Mutating a minibinder against a Bacillaceae transposase IS200-like domain-containing protein

Target sequence: MSWRDDYKNQNYRSRRVLQIVNDHGDEMEIETISIKDHWHVIITICQEKHPFSEYLAEGIDHKSEKAAARKALKKLYQKAYPNQ

Starting minibinder: SAEELVRQMAEFLRRVRRDHGALSPEYRRAMERVEELVRRYAGSGESVTFTPDGNITFNLRNITPAQAERLKRAFEALARAQ

Modelled complex:
């Protein structure tokens, strides 16, 4: 109810999107949102080779953007690179 | 080529995601529209697959040039309407 509605309505303190290349050579899109008193991070892996796959995961933390990002990244790697 | 077309569709989805957010209804609708076009025009056994978790896979290995051209035209029309 609360944060999803705030996200949809752009009712947040800040929103930032970064693009980096990860240690597997895949592009990642890192969306970071500060809503009220917590950090919400959504990370997408976009593979540029056939089959072209996109994976998404999110993390939330009330104190740290880095902790939110770490939670999102852990879930994401389990999906995108399940044999490690 | 099929690879170039997949790149164009992925870039379109990336732009929608960047503009509206990865969890936005605009991005979900864009994903569903692209999946529908691929299913409709790419023939049996090839598809865009996505899960409730937001994962997407494009598998267009066996698309013919004629199928790719029809899919490209349909995708360009979709992209203009967005």
């Amino acid at each position: 109810m609360s944060w999803r509605d705030d996200y949809k309505n752009q009712n947040y303190r800040s929103r930032r999107v970064l693009q980096i290349v990860n240690d597997h050579g895949d592009e990642m899109e890192i969306e970071t949102i500060s809503i009220k008193d917590h950090w919400h991070v959504i990370i997408t892996i976009c593979q540029e080779k056939h089959p072209f796959s996109e994976y998404l995961a999110e993390g939330i933390d009330h104190k740290s953007e880095k902790a939110a990002a770490r939670k999102a990244l852990k879930k994401l790697y389990q999906k995108a690179y399940p044999n490690q | 080529s099929a690879e170039e077309l997949v790149r164009q569709m992925a870039e379109f989805l990336r732009r929608v995601r960047r503009d509206h957010g990865a969890l936005s209804p605009e991005y979900r609708r864009a994903m569903e529209r692209v999946e529908e076009l691929v299913r409709r025009y790419a023939g049996s056994g090839e598809s865009v697959t996505f899960t409730p978790d937001g994962n997407i896979t494009f598998n267009l290995r066996n698309i013919t040039p004629a199928q790719a051209e029809r899919l490209k035209r349909a995708f360009e029309a979709l992209a203009r309407a967005q």

All structures and effects described here come from computation, not from experiment.

Round 1 tests L23E in a binder loop, and the mutation is disfavored by the calculation. Leucine rests against target W3, Y7 and I42 and makes a backbone hydrogen bond to Y7. With glutamate, the complex can no longer be modelled reliably. A charge is probably costly among these aromatic and aliphatic side chains, so the starting design remains the reference.

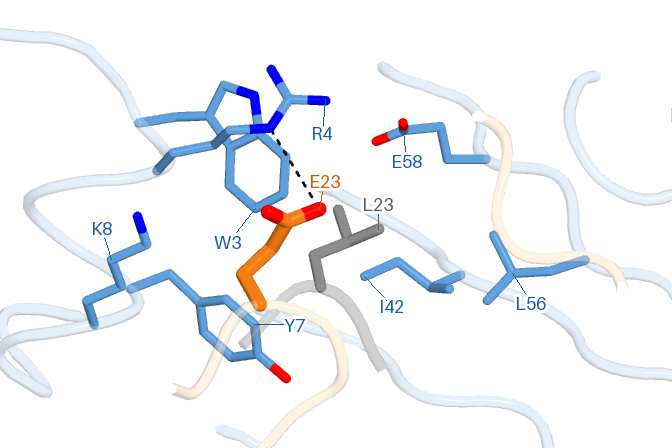
L23E beside target W3, Y7 and I42, with the old side chain in gray, the new one in orange and target residues in blue. These views use one predicted model apiece and draw its polar contacts as dashes; only those that persist from model to model count as bonds in the text.

Round 2 makes R17H in the binder's first helix, and the predicted effect is negative. Arginine forms salt bridges with target E29 and E54, touches T44 and has a backbone hydrogen bond to target R15. The variant's placement is uncertain, but histidine, shorter and mostly neutral, seems ill suited to spanning the acidic side chains. R17 stays.

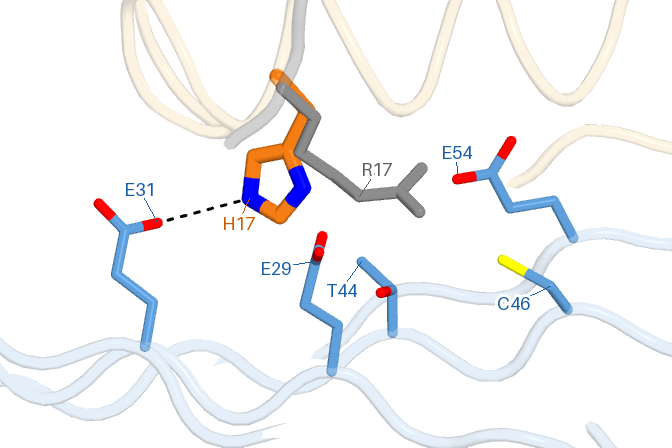
R17H with target E29, T44 and E54.

Round 3 brings N55D to the binder's second strand and gives a far better predicted binder. Asparagine lies against target Y55 and hydrogen bonds to the backbone of L56. Aspartate keeps these contacts and also meets target K79 in a salt bridge. Adding a complementary charge with almost no change of shape likely explains the gain, which comes despite the loss of a backbone hydrogen bond between binder F58 and target F52. This variant becomes the reference.

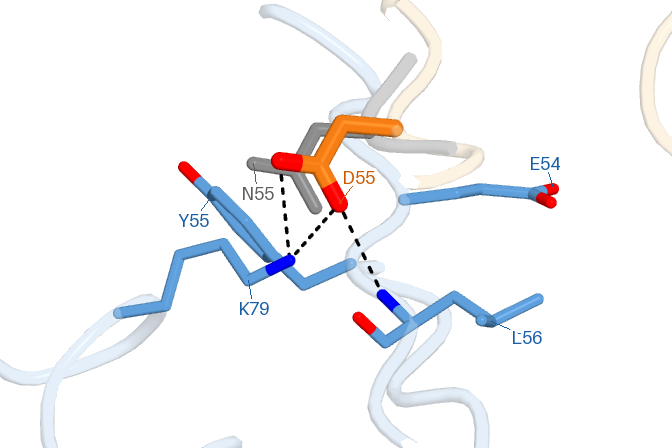
N55D with target Y55, L56 and K79.

In round 4, Y27R in the binder's second helix is far inferior by the score. Tyrosine only grazes target E54, and although arginine could in principle pair with that acid, no dependable binding geometry emerges. Such a slight contact does not explain the loss; the ring may instead support the binder's own fold. Y27 is retained.

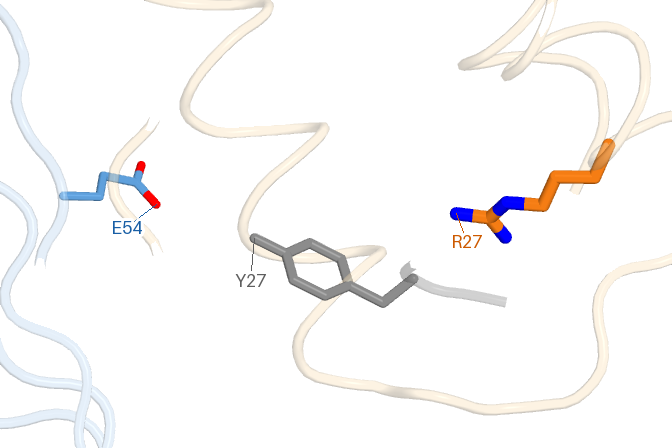
Y27R near target E54, with the variant laid onto the reference pose.

Round 5 combines E3D/E11R in the first helix, and the predicted effect is positive. Position 3 touches target F52 as either acid. E11 has no lasting target contact, whereas R11 forms a salt bridge with target E48. Binder R7 also gains a hydrogen bond to the E48 backbone, and binder R14 a salt bridge with target E27. A more positive helix plausibly suits this acidic surface, although neither mutation is tested alone. Both are carried into the new reference.

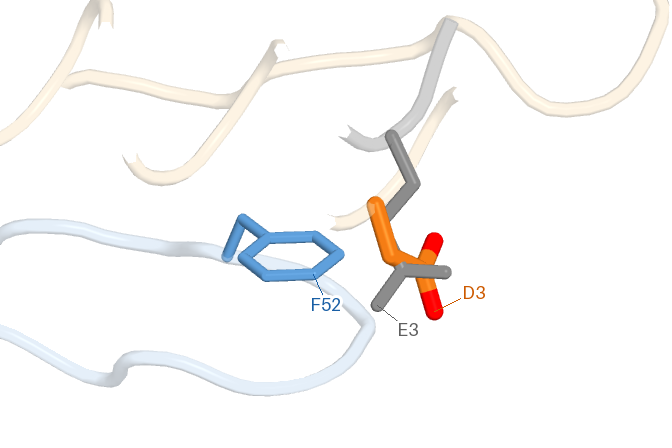
E3D beside target F52.

Round 6 pairs D3K/G54E, which the calculation strongly disfavors. Binder D3 touches target F52, while binder G54, in the second strand, makes only glancing contact with target E54 and L56. The variant has no trustworthy placement. Glutamate in place of glycine could crowd the strand or repel target E54, but the charge reversal at position 3 could also be responsible. Neither mutation is kept.

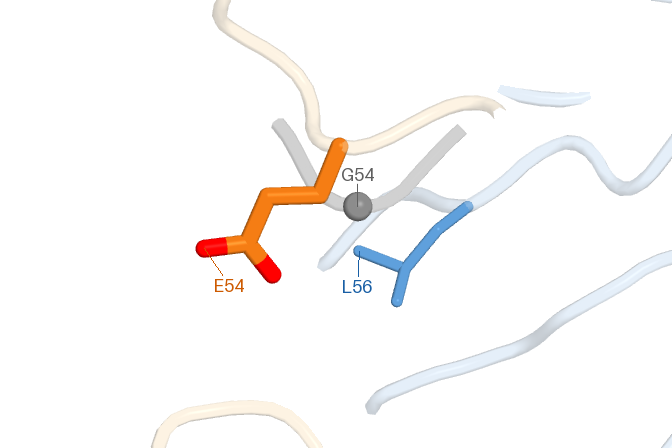
G54E beside target L56.

Round 7 tries D3E/V6R, with a large negative predicted effect. Both first-helix positions contact target F52 in the reference, and the mutated complex is too uncertain to interpret. Glutamate occupied position 3 in earlier, well-defined complexes, so suspicion falls on replacing the compact, nonpolar valine with a long, charged arginine. That remains an inference from a double mutation, and the reference is unchanged.

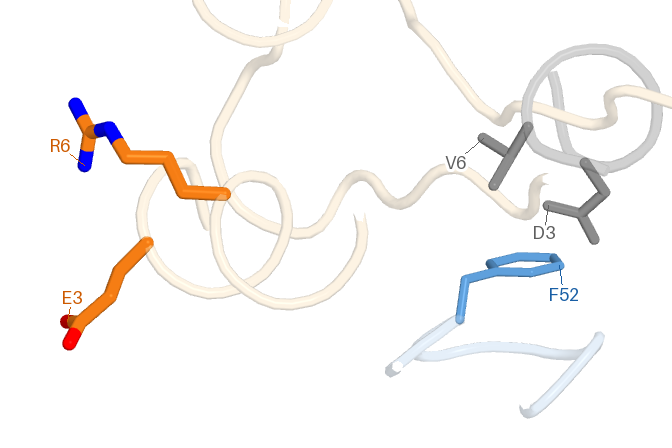
V6R and D3E near target F52, with the variant laid onto the reference pose.

Round 8 returns to Y27R, now alongside D3 and R11, and yields a much poorer predicted binder. Once again, tyrosine's marginal contact with target E54 gives way to a complex that cannot be placed with confidence. The same result in two backgrounds suggests that a residue can matter while scarcely touching the target. Tyrosine stays.

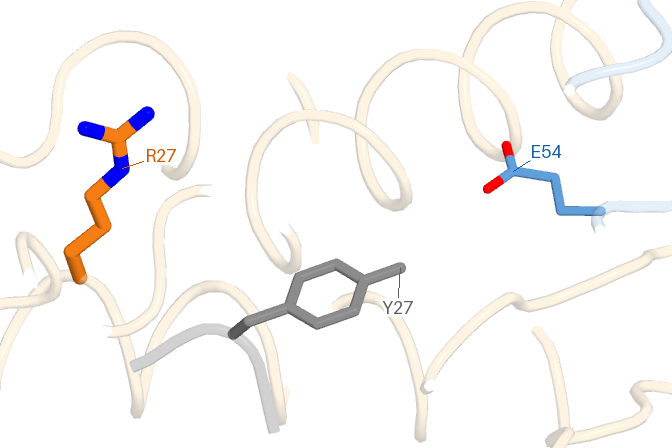
Y27R superposed on the reference pose, next to target E54.

Round 9 introduces R14F in the first helix, and the variant is far inferior by the score. Arginine forms salt bridges with target E27, E29 and E48; phenylalanine lies against Q19 and E29 but cannot pair with their side chains by charge. Binder R7 also loses its contacts with the E48 backbone and F52, and R11 its salt bridge. Binder T57, F58 and N59 pick up contacts with target P51, F52 and H50, respectively, but these evidently do not make up for the lost charge pairing. R14 is kept.

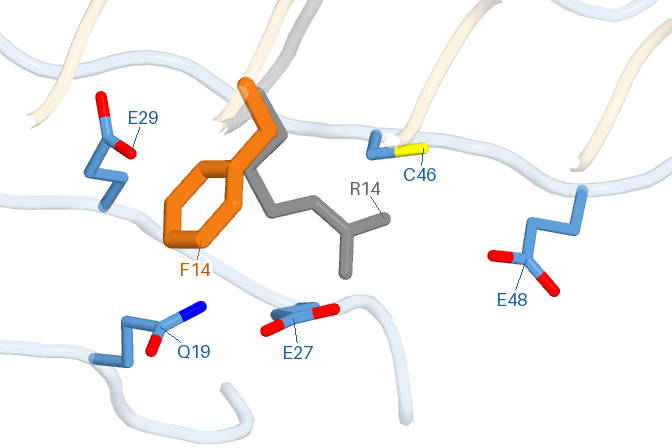
R14F among target Q19, E27, E29 and E48.

With D55W in round 10, the predicted effect is strongly negative. Aspartate on the second strand touches target Y55, hydrogen bonds to the L56 backbone and pairs with K79. The tryptophan variant has no reliable docked arrangement. Taken with round 3, this suggests that the site suits a small polar side chain, preferably acidic, more than a bulky ring. D55 remains.

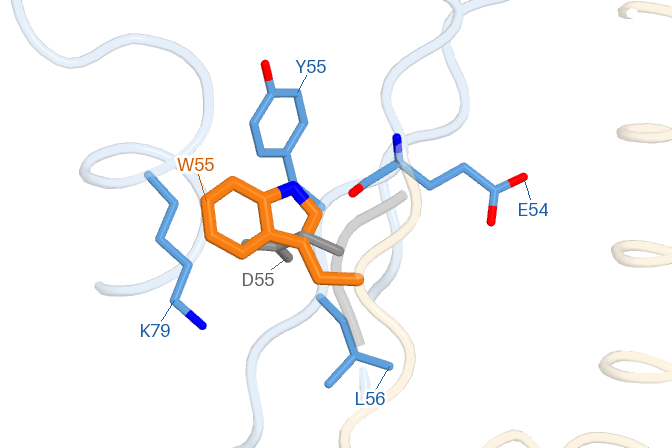
D55W with target Y55, L56 and K79.

Round 11 places R18H in the first helix and is strongly disfavored by the calculation. Arginine touches target V17 and makes a backbone hydrogen bond to target R15, while the histidine variant's position on the target is unresolved. R18 has no salt bridge to lose, and its contacts offer no clear reason for so large a drop. The reference stands.

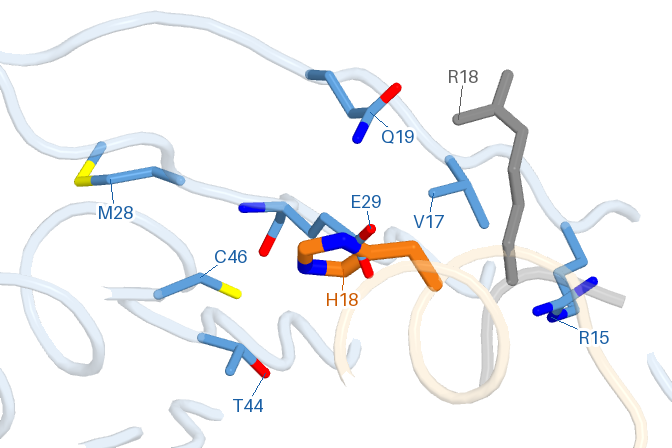
R18H laid onto the reference pose, near target R15 and V17.

Round 12 joins Y27A/F58L and produces a far poorer predicted binder. Y27 in the second helix skims target E54, and F58 in the second strand sits against target F52. With both rings removed, no credible complex is modelled. The result fits the earlier sensitivity of position 27, but lost aromatic contact at position 58 could contribute too. Both original residues stay.

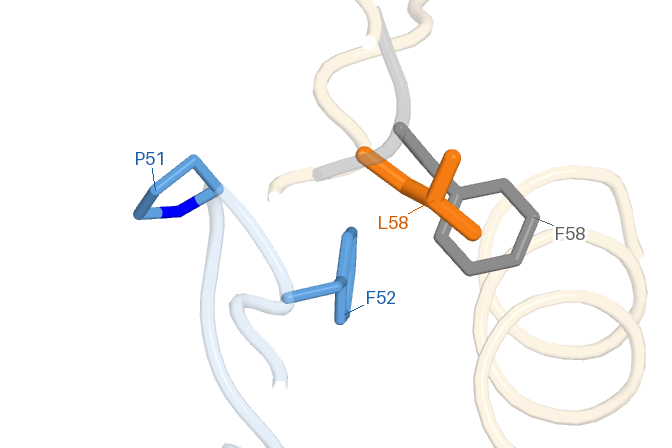
F58L beside target P51 and F52.

In round 13, V6L/L23I is far inferior by the score. L6 still touches target F52, and I23 still meets W3, Y7 and I42, but its backbone hydrogen bond to Y7 is gone. Binder D3 trades F52 for a hydrogen bond to target H50, and F58 regains its backbone bond to F52, while R7 and R11 lose their polar links to target E48. Even conservative changes in shape appear able to shift the fit, though the blame cannot be divided between them. Neither is adopted.

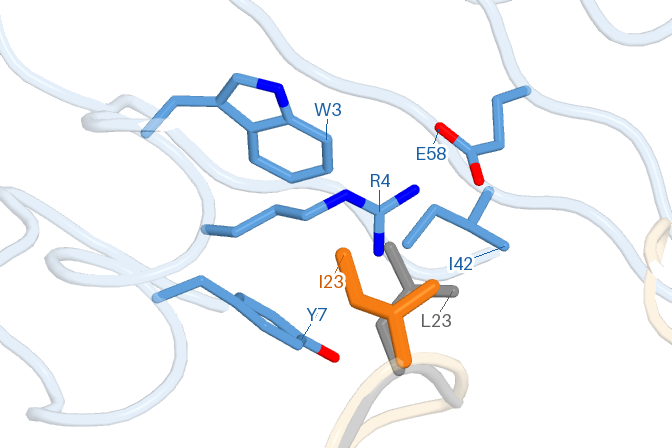
L23I with target W3, Y7 and I42.

Round 14 makes A10M in the first helix, and the calculation favors it. Alanine hardly reaches target E54, whereas methionine lies against E48, F52 and E54. Binder R7 now also rests against E48, and the backbone hydrogen bond from binder F58 to target F52 returns. The flexible, nonpolar side chain probably fills space that alanine left empty. M10 is carried forward in the new reference.

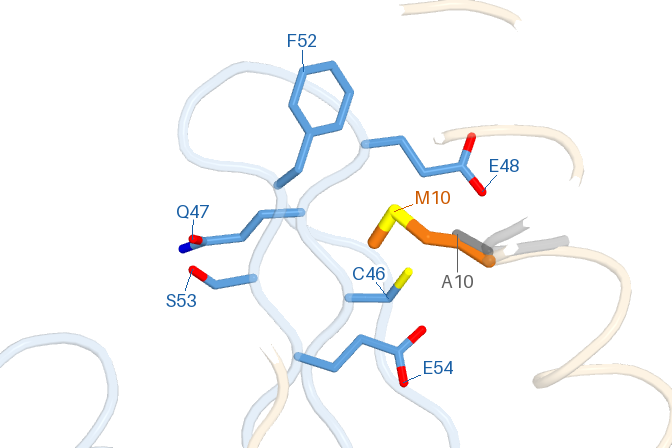
A10M with target E48, F52 and E54.

Round 15 changes the same position with M10H, and the predicted effect is strongly negative. Histidine keeps contact with target F52 and E54, reaches C46 and hydrogen bonds to the F52 backbone, while binder T57 gains contact with P51. However, position 10 and binder R7 no longer lie against target E48, and the R11 salt bridge to it disappears. A rigid polar ring seems to fit less well than methionine, even with an added hydrogen bond. M10 stays.

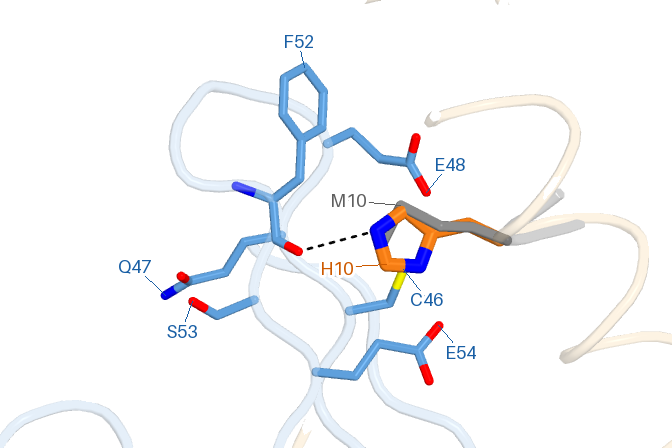
M10H with target C46, E48, F52 and E54.

Round 16 tests D19T in the first helix, and the predicted effect is essentially neutral. Aspartate and threonine both merely brush target R15. The negative charge apparently contributes little at this peripheral position, and the reference keeps D19.

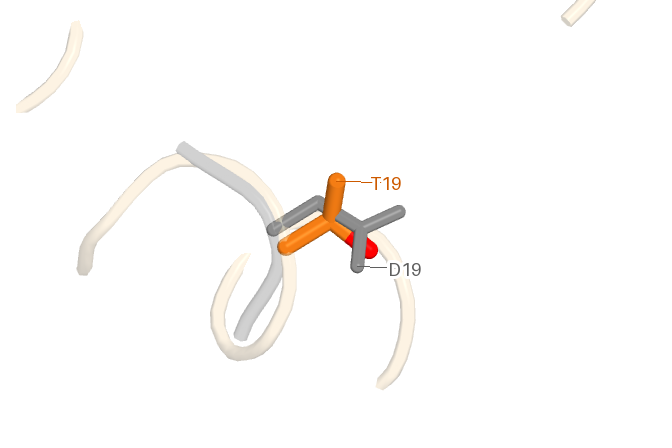
D19T, with no target residue close enough to be drawn.

Round 17 revisits R18H, this time with M10 present, and the variant is about level with the reference by the score. Histidine preserves both the contact with target V17 and the backbone hydrogen bond to target R15. Arginine is therefore not always required here. M10 may make the interface more tolerant than in round 11, but the contacts do not settle why the outcomes differ. R18 is retained.

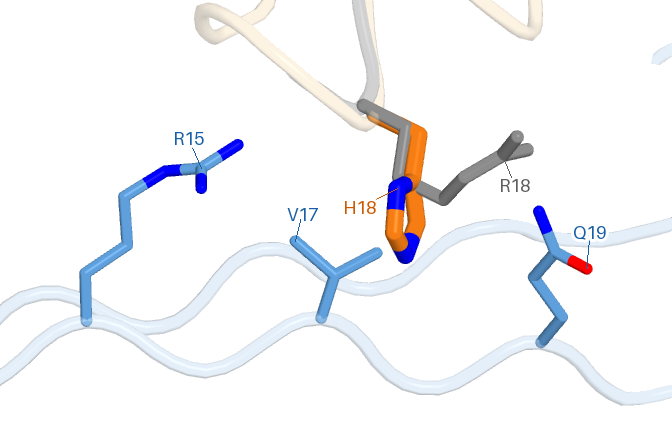
R18H with target R15, V17 and Q19.

The best design overall is the reference from round 14, carrying E3D/A10M/E11R/N55D. It is a far better predicted binder than the starting design, and its interface is modelled with confidence.

Final minibinder: SADELVRQMMRFLRRVRRDHGALSPEYRRAMERVEELVRRYAGSGESVTFTPDGDITFNLRNITPAQAERLKRAFEALARAQ

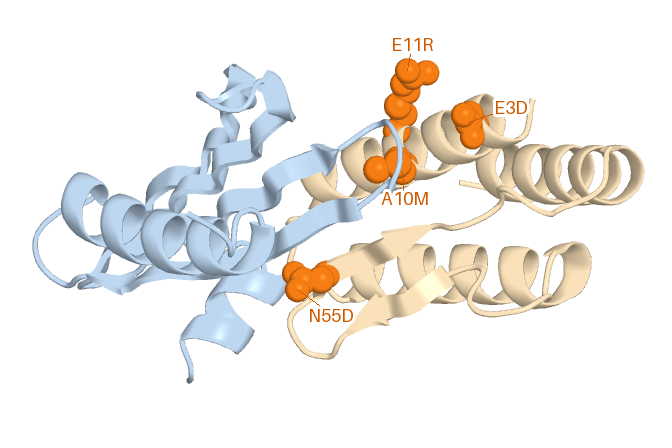
The final complex, with the target in pale blue, the binder in pale orange and side chains that differ from the start as orange spheres.

For this target, the predictions favor a first helix that presents positive charge to an acidic surface. In the final design, binder R14 pairs with target E29 and E48, R17 with E29 and E54, and R11 with E48, whose backbone also accepts a hydrogen bond from R7. Around target F52, they favor a flexible, nonpolar methionine at binder position 10, with V6 and D3 alongside. In the binder loop, L23 supplies a hydrophobic fit to target W3, Y7 and I42.

Along the second strand, the favored design pairs the backbones of binder I56 and F58 with target E54 and F52, and sets a small acid at position 55 against target K79. The predictions argue against an acid at binder position 23, a bulky ring at 55, histidine at 10, replacing arginine with a ring at 14 or 17, and giving up Y27. Changes to V6, G54 and F58 fare poorly but are tested only in pairs, so the warning there is less certain. Position 19 tolerates threonine, while histidine at 18 is tolerated only in the background containing M10.